Client: How does a binder grip the edge of a β-sheet, where backbone groups need hydrogen-bond partners and hydrophobic side chains need cover? That is the problem at this site on a Calx-beta domain-containing protein from the Terrabacteria group.

The target sequence is: MERCEIKINDVSKKEGNVGTTPFVFTVSLDRSPIDPVTVKYATSNVTATAPSDYIATSGTVVFPSGVQQQTITVLVKGDTTREGNETFFVILSNPSPNAAERPCAA

The starting minibinder, 74 residues long, is: QHPNYVYIKPVQIGDDDEPLDMGPLNGPFSKEELEEMIKKYKKKADKTKNKKKRKNYRAMVKAMKKIHREFFEQ

Predicted structure:
Amino acid sequence: MERCEIKINDVSKKEGNVGTTPFVFTVSLDRSPIDPVTVKYATSNVTATAPSDYIATSGTVVFPSGVQQQTITVLVKGDTTREGNETFFVILSNPSPNAAERPCAA
Amino acid sequence: QHPNYVYIKPVQIGDDDEPLDMGPLNGPFSKEELEEMIKKYKKKADKTKNKKKRKNYRAMVKAMKKIHREFFEQ
């Protein structure tokens, strides 16, 4: 009996040496939505910085009725100048009301 | 009252030969949960003597404080 909860559980990660590489993130709902669900997303710098390490990306993910998965794509630049692992955040926020309900959100 | 939640997915660029400092941080995070994470990583930064690790922890704290300001502070 789970309610609509938004997850970003799967990450398709690929990194090239030059140009850009798409990092594809799977955004999932724990239930198939009857009404459309939306959620806003944006990237944020941590140790990786836009635009030198990745292309800053923002927008809205729309899950039409019956659709449980969607993707976000962030373009990541090549690693020829990187000396170690770098990190950025993908932030999800402002979900539509039918996804924001969390009866067991303790 | 504006209970807001954010989901934060750390994304690592590069090989996984170094663990993410925050682990698989997804959320949802309330204002208070994010404040606890900020305190935790600020303490880690203060404790760490390695300059590169300290810089990494501080960058994470800075990013989380920015999220806190954008989504929870008014």
């Amino acid at each position: 009996m789970e309610r609509c909860e938004i997850k970003i559980n799967d990450v398709s990660k690929k990194e090239g040496n030059v140009g850009t590489t798409p990092f594809v993130f799977t955004v999932s709902l724990d239930r198939s939505p009857i009404d459309p669900v939306t959620v806003k997303y944006a990237t944020s710098n941590v140790t990786a910085t836009a635009p030198s390490d990745y292309i800053a990306t923002s927008g809205t993910v729309v899950f039409p009725s019956g659709v449980q998965q969607q993707t976000i794509t962030v373009l990541v630049k090549g690693d020829t100048t990187r000396e170690g692992n770098e990190t950025f955040f993908v932030i999800l926020s402002n979900p539509s009301p039918n996804a924001a309900e969390r009866p067991c959100a303790a | 009252q504006h209970p807001n939640y954010v989901y934060i997915k750390p994304v690592q660029i590069g090989d996984d030969d170094e663990p993410l400092d925050m682990g698989p941080l997804n959320g949802p995070f309330s204002k208070e949960e994010l404040e606890e994470m900020i305190k935790k990583y600020k303490k880690k930064a203060d404790k760490t003597k390695n300059k590169k690790k300290r810089k990494n922890y501080r960058a994470m704290v800075k990013a989380m404080k920015k999220i806190h300001r954008e989504f929870f502070e008014q």

Consultant: The binder lays its first strand alongside the target's, with Y7, K9, V11 and I13 making backbone hydrogen bonds to target L92, V90, F88 and E86, respectively. Its second helix covers target V46, F89 and I91. All structures and outcomes here are computed, with no experimental test. Each round is compared with the best design so far, which we call the reference.

Client: What happens with V11→P, I67→S and F71→W?

Consultant: The predicted effect is strongly negative. Proline has no amide hydrogen, and binder position 11 loses its backbone pairing with target F88. On the helix, serine gives up target F89 and only grazes I91, while tryptophan keeps only target S93. Disrupted pairing and lost hydrophobic cover are both plausible causes.

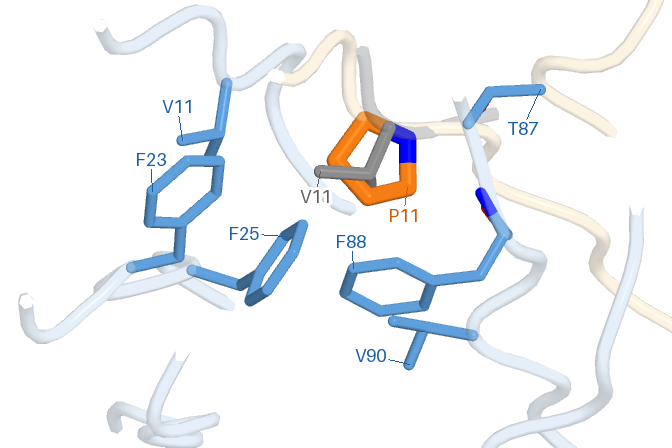
V11→P near target F23, F25 and F88, with the old side chain gray, the new one orange and target residues blue. Here and below, any dashes link polar atoms that lie close in one sampled model; a bond that most other predictions lack is treated as absent in the text.

Client: What about L20→S and I67→V?

Consultant: The calculation finds little difference, so the starting design remains the reference. Serine in the binder's loop lets go of target T87. The shorter valine loses target F89 but retains I91, which binder I8 now also touches. Some trimming here appears tolerable.

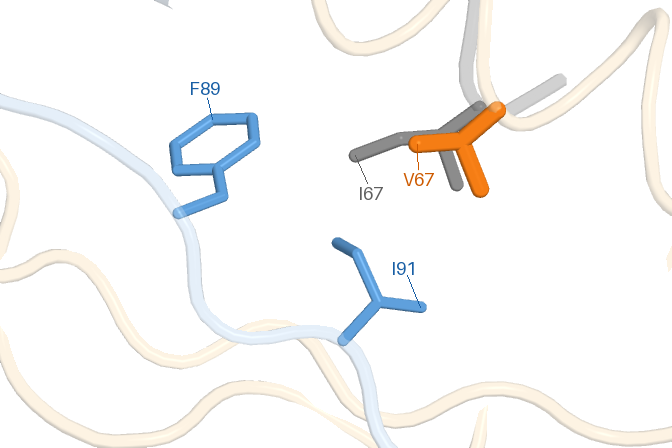
I67→V beside target F89 and I91.

Client: How do V6→I, K9→S and E18→R fare?

Consultant: The predicted effect is neutral, and none is kept. Binder I6 makes fuller contact with target S93, while S9 preserves lysine's contact with target I8 and backbone bond to V90. In the loop, R18 loses the backbone bond to target N85, which seems dispensable.

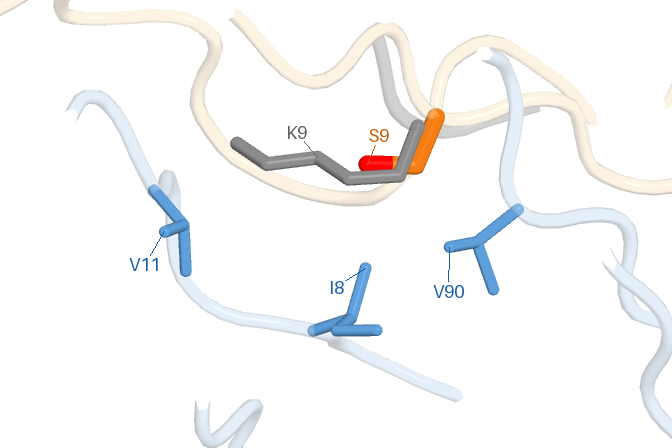
K9→S with target I8, V11 and V90.

Client: And V11→L, E18→D and M64→R?

Consultant: The modelled interface deteriorates. Leucine stays paired with target F88 but exchanges target F23 for target V11, and D18 only brushes target N85. Arginine still lies against target F89, bringing a charge to a hydrophobic patch. That charge or leucine's extra bulk could be responsible.

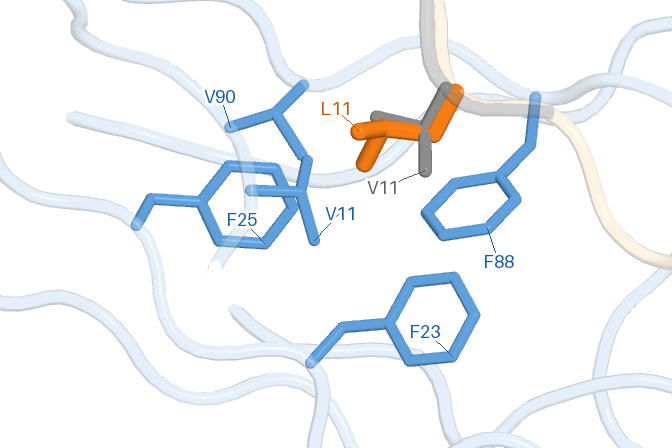
V11→L among target V11, F23, F25 and F88.

Client: What comes of I13→L, N56→I and A63→V?

Consultant: The modelled interface holds level, leaving the reference in place. Leucine keeps target V76 and F88, trading E15 and R82 for F23. On the helix, I56 largely withdraws from target T47, while V63 covers target V46 and F89 as alanine does. Similar hydrophobic coverage may explain the tie.

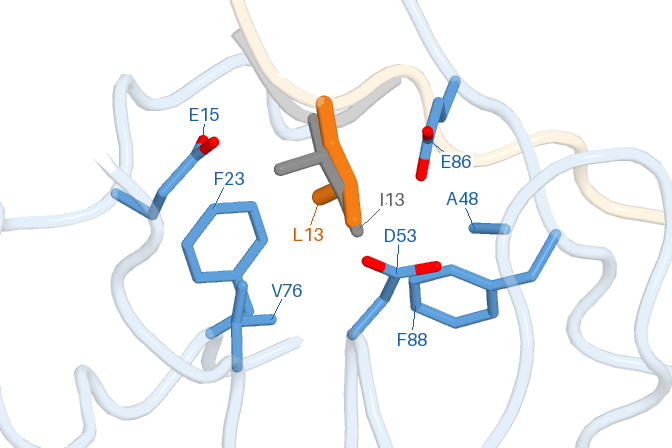
I13→L near target E15, F23, V76 and F88.

Client: Suppose the changes are I13→V, E18→S and F71→M?

Consultant: The calculation has no real preference. Valine loses target E15 and R82 but holds V76, F88 and the backbone bond to E86. S18 scarcely reaches target N85, and M71 keeps target S93 without I91. Binder position 13 seems to accept several aliphatic shapes.

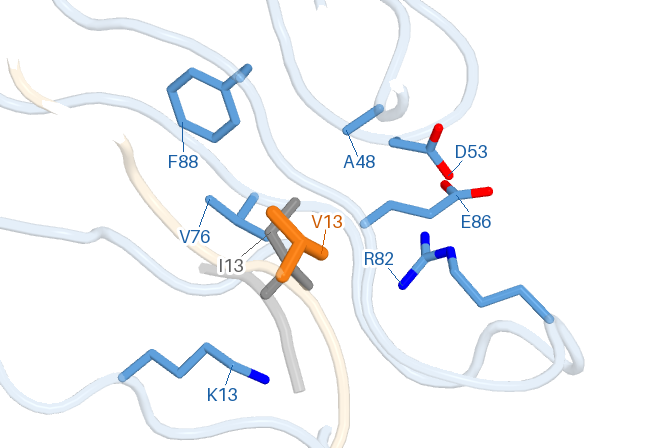
I13→V with target V76, R82, E86 and F88.

Client: How about K9→R, I13→L and E18→T?

Consultant: The predicted effect is again negligible. Arginine adds a salt bridge to target D10, leucine shifts toward target F23 as before, and threonine loses the bond to target N85. An added charge pair does not guarantee a better design overall.

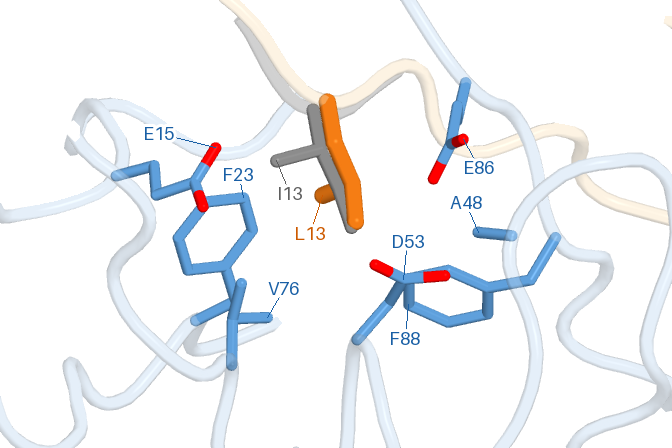
I13→L beside target F23, V76 and F88.

Client: What do G14→H and M22→L do?

Consultant: These loop changes leave the modelled interface about as good as before. Where glycine makes only glancing contact, histidine hydrogen-bonds to target S12 and rests against N85. Leucine loses methionine's contact with target F89. Gain and loss may cancel, or both may matter little.

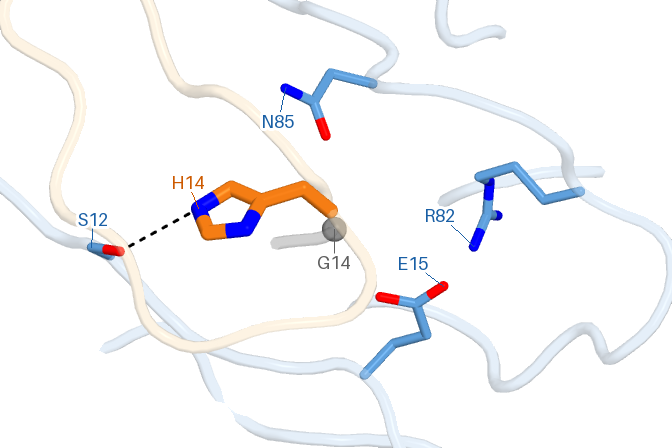
G14→H near target S12 and N85.

Client: And P10→S, V11→A and D17→Y?

Consultant: They are neither favored nor disfavored by the calculation. Serine keeps proline's contact with target F89, and binder position 17 still has no steady partner. Alanine loses target F23 but retains F25 and the pairing with F88. Losing F23 alone therefore seems a poor explanation for the setbacks involving proline and leucine at binder position 11.

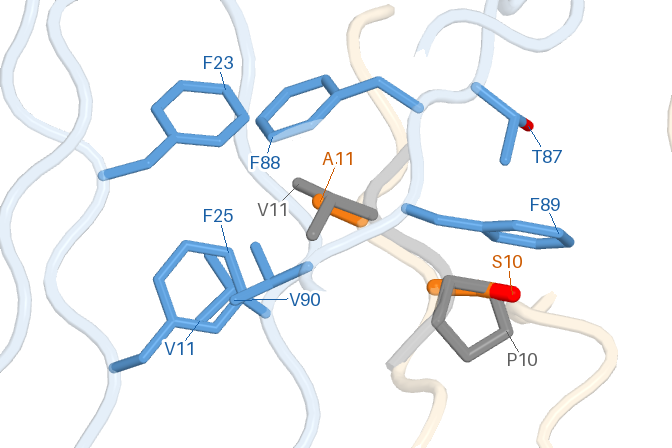
V11→A and P10→S with target F23, F25, F88 and F89.

Client: What is the outcome for Y7→M and N26→F?

Consultant: The predicted effect is neutral. Methionine maintains the pairing with target L92 while swapping target I6 for E101. F26, like the asparagine it replaces, finds no lasting contact. New interactions elsewhere with target R102, including a salt bridge from binder E33, bring no net advantage.

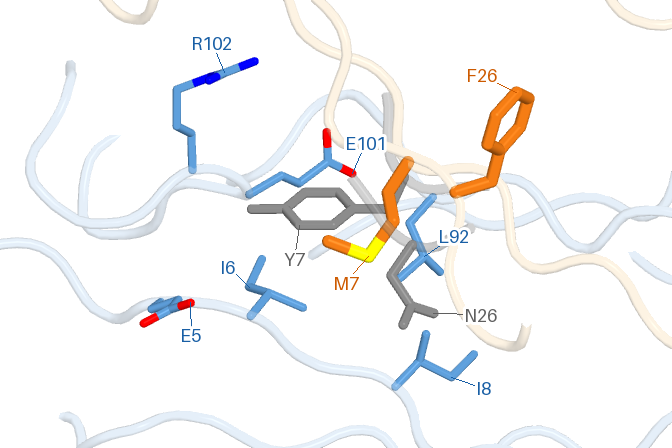
Y7→M and N26→F with target I6, L92, E101 and R102.

Client: Where do A59→P and I67→L leave things?

Consultant: Level in the calculation, so the reference is still the starting design. Proline adds target T47 to alanine's contact with V46, and leucine covers target F89 and I91 as isoleucine does. Proline often strains a helix, but no net penalty appears in this pair.

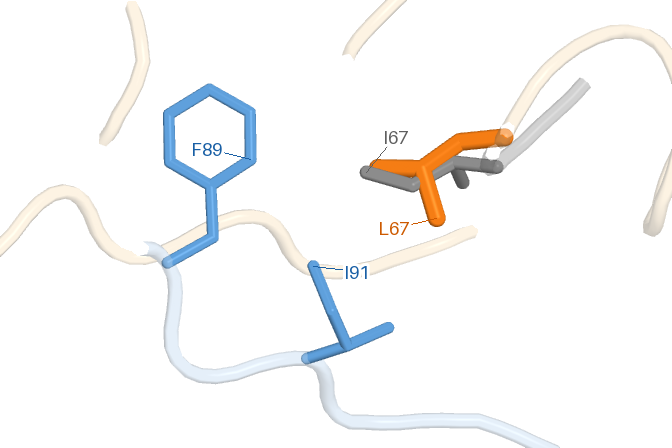
I67→L next to target F89 and I91.

Client: What about Y5→F, I8→K and I67→L?

Consultant: This set is disfavored by the calculation. Phenylalanine reaches target P95 and E101, where tyrosine hardly engages the target, but L67 now loses target F89. Lysine lies against target F89 and I91. Replacing isoleucine with a charged residue on that hydrophobic surface is a plausible cost, though this round does not isolate it.

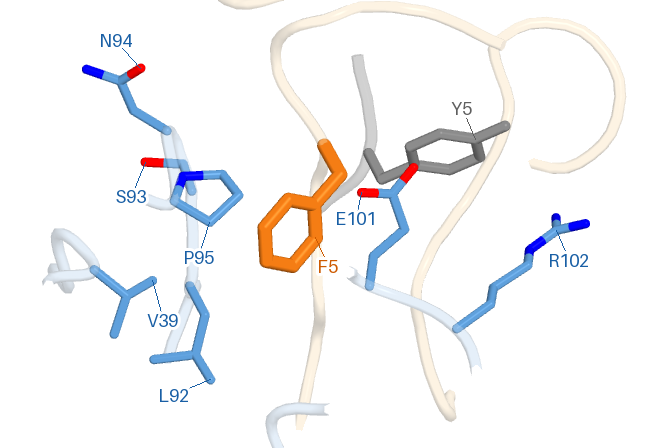
Y5→F near target S93, P95 and E101.

Client: How do Y7→W and P10→A fare?

Consultant: The modelled interface improves, and this design becomes the reference. Tryptophan keeps tyrosine's contacts with target I6 and L92, reaches P95, and adds a hydrogen bond to the backbone of target I6. Its indole offers both a broad face and an NH donor, which may suit this spot. Alanine stays against target F89, and binder N56 gains a hydrogen bond to target T87. The credit belongs to the pair.

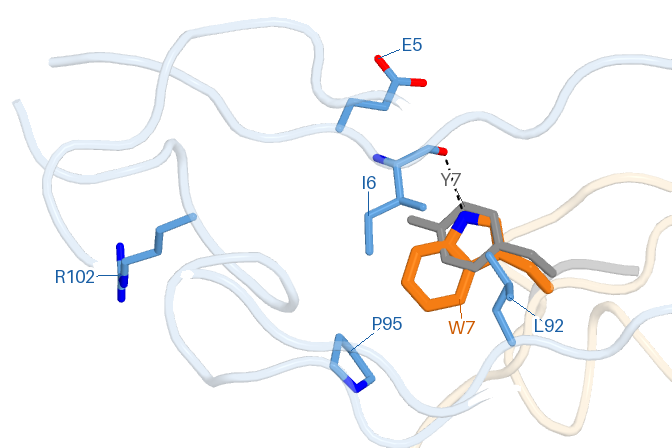
Y7→W with target I6, L92 and P95.

Client: What follows from K52→I and A59→G?

Consultant: The predicted effect is negligible, and neither helix change is carried forward. Isoleucine settles against target G84, which lysine only skims, while glycine gives up most of alanine's contact with target V46. These contacts may be peripheral or may offset each other.

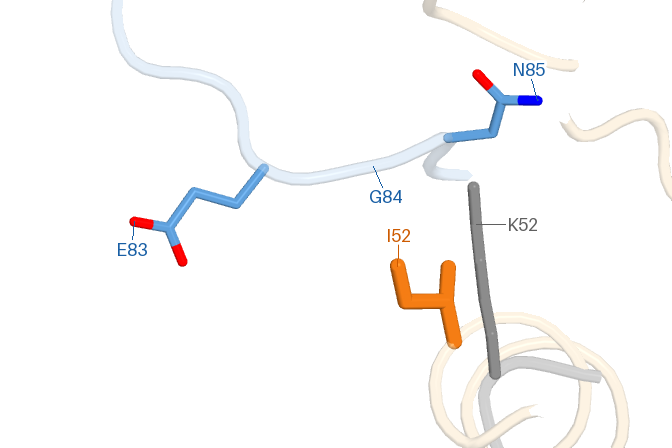
K52→I beside target E83, G84 and N85.

Client: And W7→Y, I8→L and Q12→T?

Consultant: The predicted effect is negative. Tyrosine forfeits target P95 and the hydrogen bond to target I6. Leucine moves from target F89 to I91, threonine stays against target N85, and binder N56 loses its bond to target T87. This fits a preference for tryptophan, although the accompanying changes could contribute.

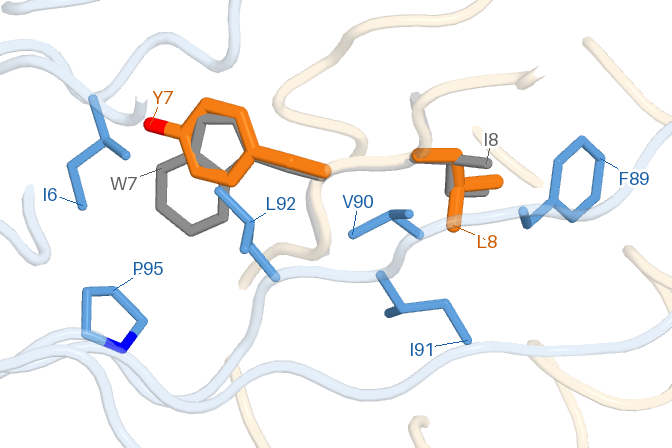
W7→Y and I8→L with target I6, F89, I91 and P95.

Client: What happens with W7→L, V11→F and F71→H?

Consultant: The calculation disfavors them. Leucine keeps target L92 but trades I6 and P95 for target I8 and E101. Phenylalanine remains paired with target F88 and exchanges F23 for V90, while histidine nearly leaves target I91 and S93. The missing indole, extra bulk in the strand and thinner helix coverage are all candidate causes.

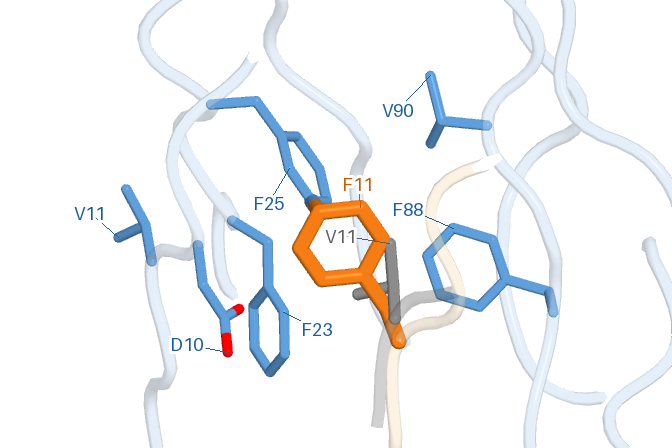
V11→F among target F23, F25, F88 and V90.

Client: What about V6→I, Q12→E and P28→K?

Consultant: The predicted effect is positive, and all three enter the reference. Isoleucine closes up against target S93. Glutamate keeps glutamine's contact with target N85, adds a hydrogen bond to it and reaches T87. On the binder's second strand, lysine replaces a disengaged proline and forms a salt bridge with target E5, despite the like charge of nearby R3. Since V6→I also appears in a neutral round, the polar changes are the likelier contributors, but neither is tested alone.

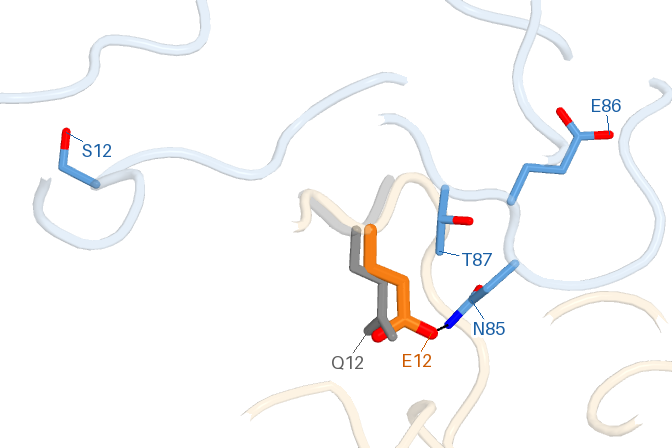
Q12→E near target N85 and T87.

Client: How do K9→A and E12→A turn out?

Consultant: The modelled interface deteriorates, so both are dropped. A9 keeps target I8 and the pairing with V90, but loses F25 and the salt bridge to target D10 that lysine makes in this reference. A12 leaves target N85 and T87, forming backbone bonds with target V11 and K13 instead. Binder N56 also loses target T47. The extra backbone bonds apparently cannot make up for these losses.

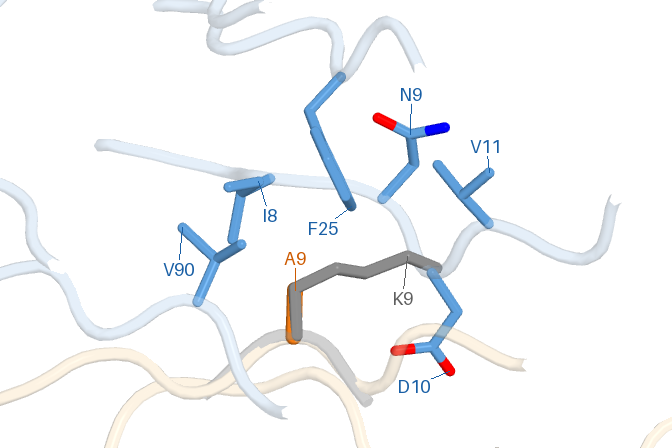
K9→A with target I8, D10, F25 and V90.

Client: Which design is best overall?

Consultant: The one carrying V6→I, Y7→W, P10→A, Q12→E and P28→K. The calculation strongly favors it over the start, and its interface is predicted with confidence.

Its sequence is: QHPNYIWIKAVEIGDDDEPLDMGPLNGKFSKEELEEMIKKYKKKADKTKNKKKRKNYRAMVKAMKKIHREFFEQ

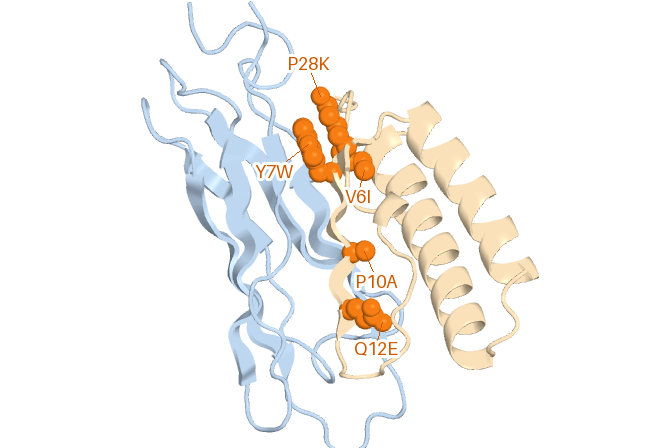
The whole final complex, with the target pale blue, the binder pale orange and side chains that differ from the start as orange spheres.

Client: So what does this target want from a binder?

Consultant: The predictions favor a strand paired through binder positions 7, 9, 11 and 13. At 7, they point to tryptophan, spanning target I6, L92 and P95. Position 11 appears to need something small, valine or alanine, while 13 accepts isoleucine, leucine or valine against target V76 and F88. Binder I8 and A10, with M60, M64, I67 and F71 on the helix, supply hydrophobic cover for target F89 and I91.

Around that core, the favored design matches polar partners: binder K9 with target D10, binder E12 with target N85, and binder K28 with target E5. The loop positions sampled seem more forgiving.

Because the changes come in groups, individual warnings are inferences. Still, the predictions argue against proline or bulky residues at binder position 11, positive charge at 8 or 64, and cutting 9 and 12 back to alanine together. They favor keeping the strand paired and the hydrophobic patch beside it covered.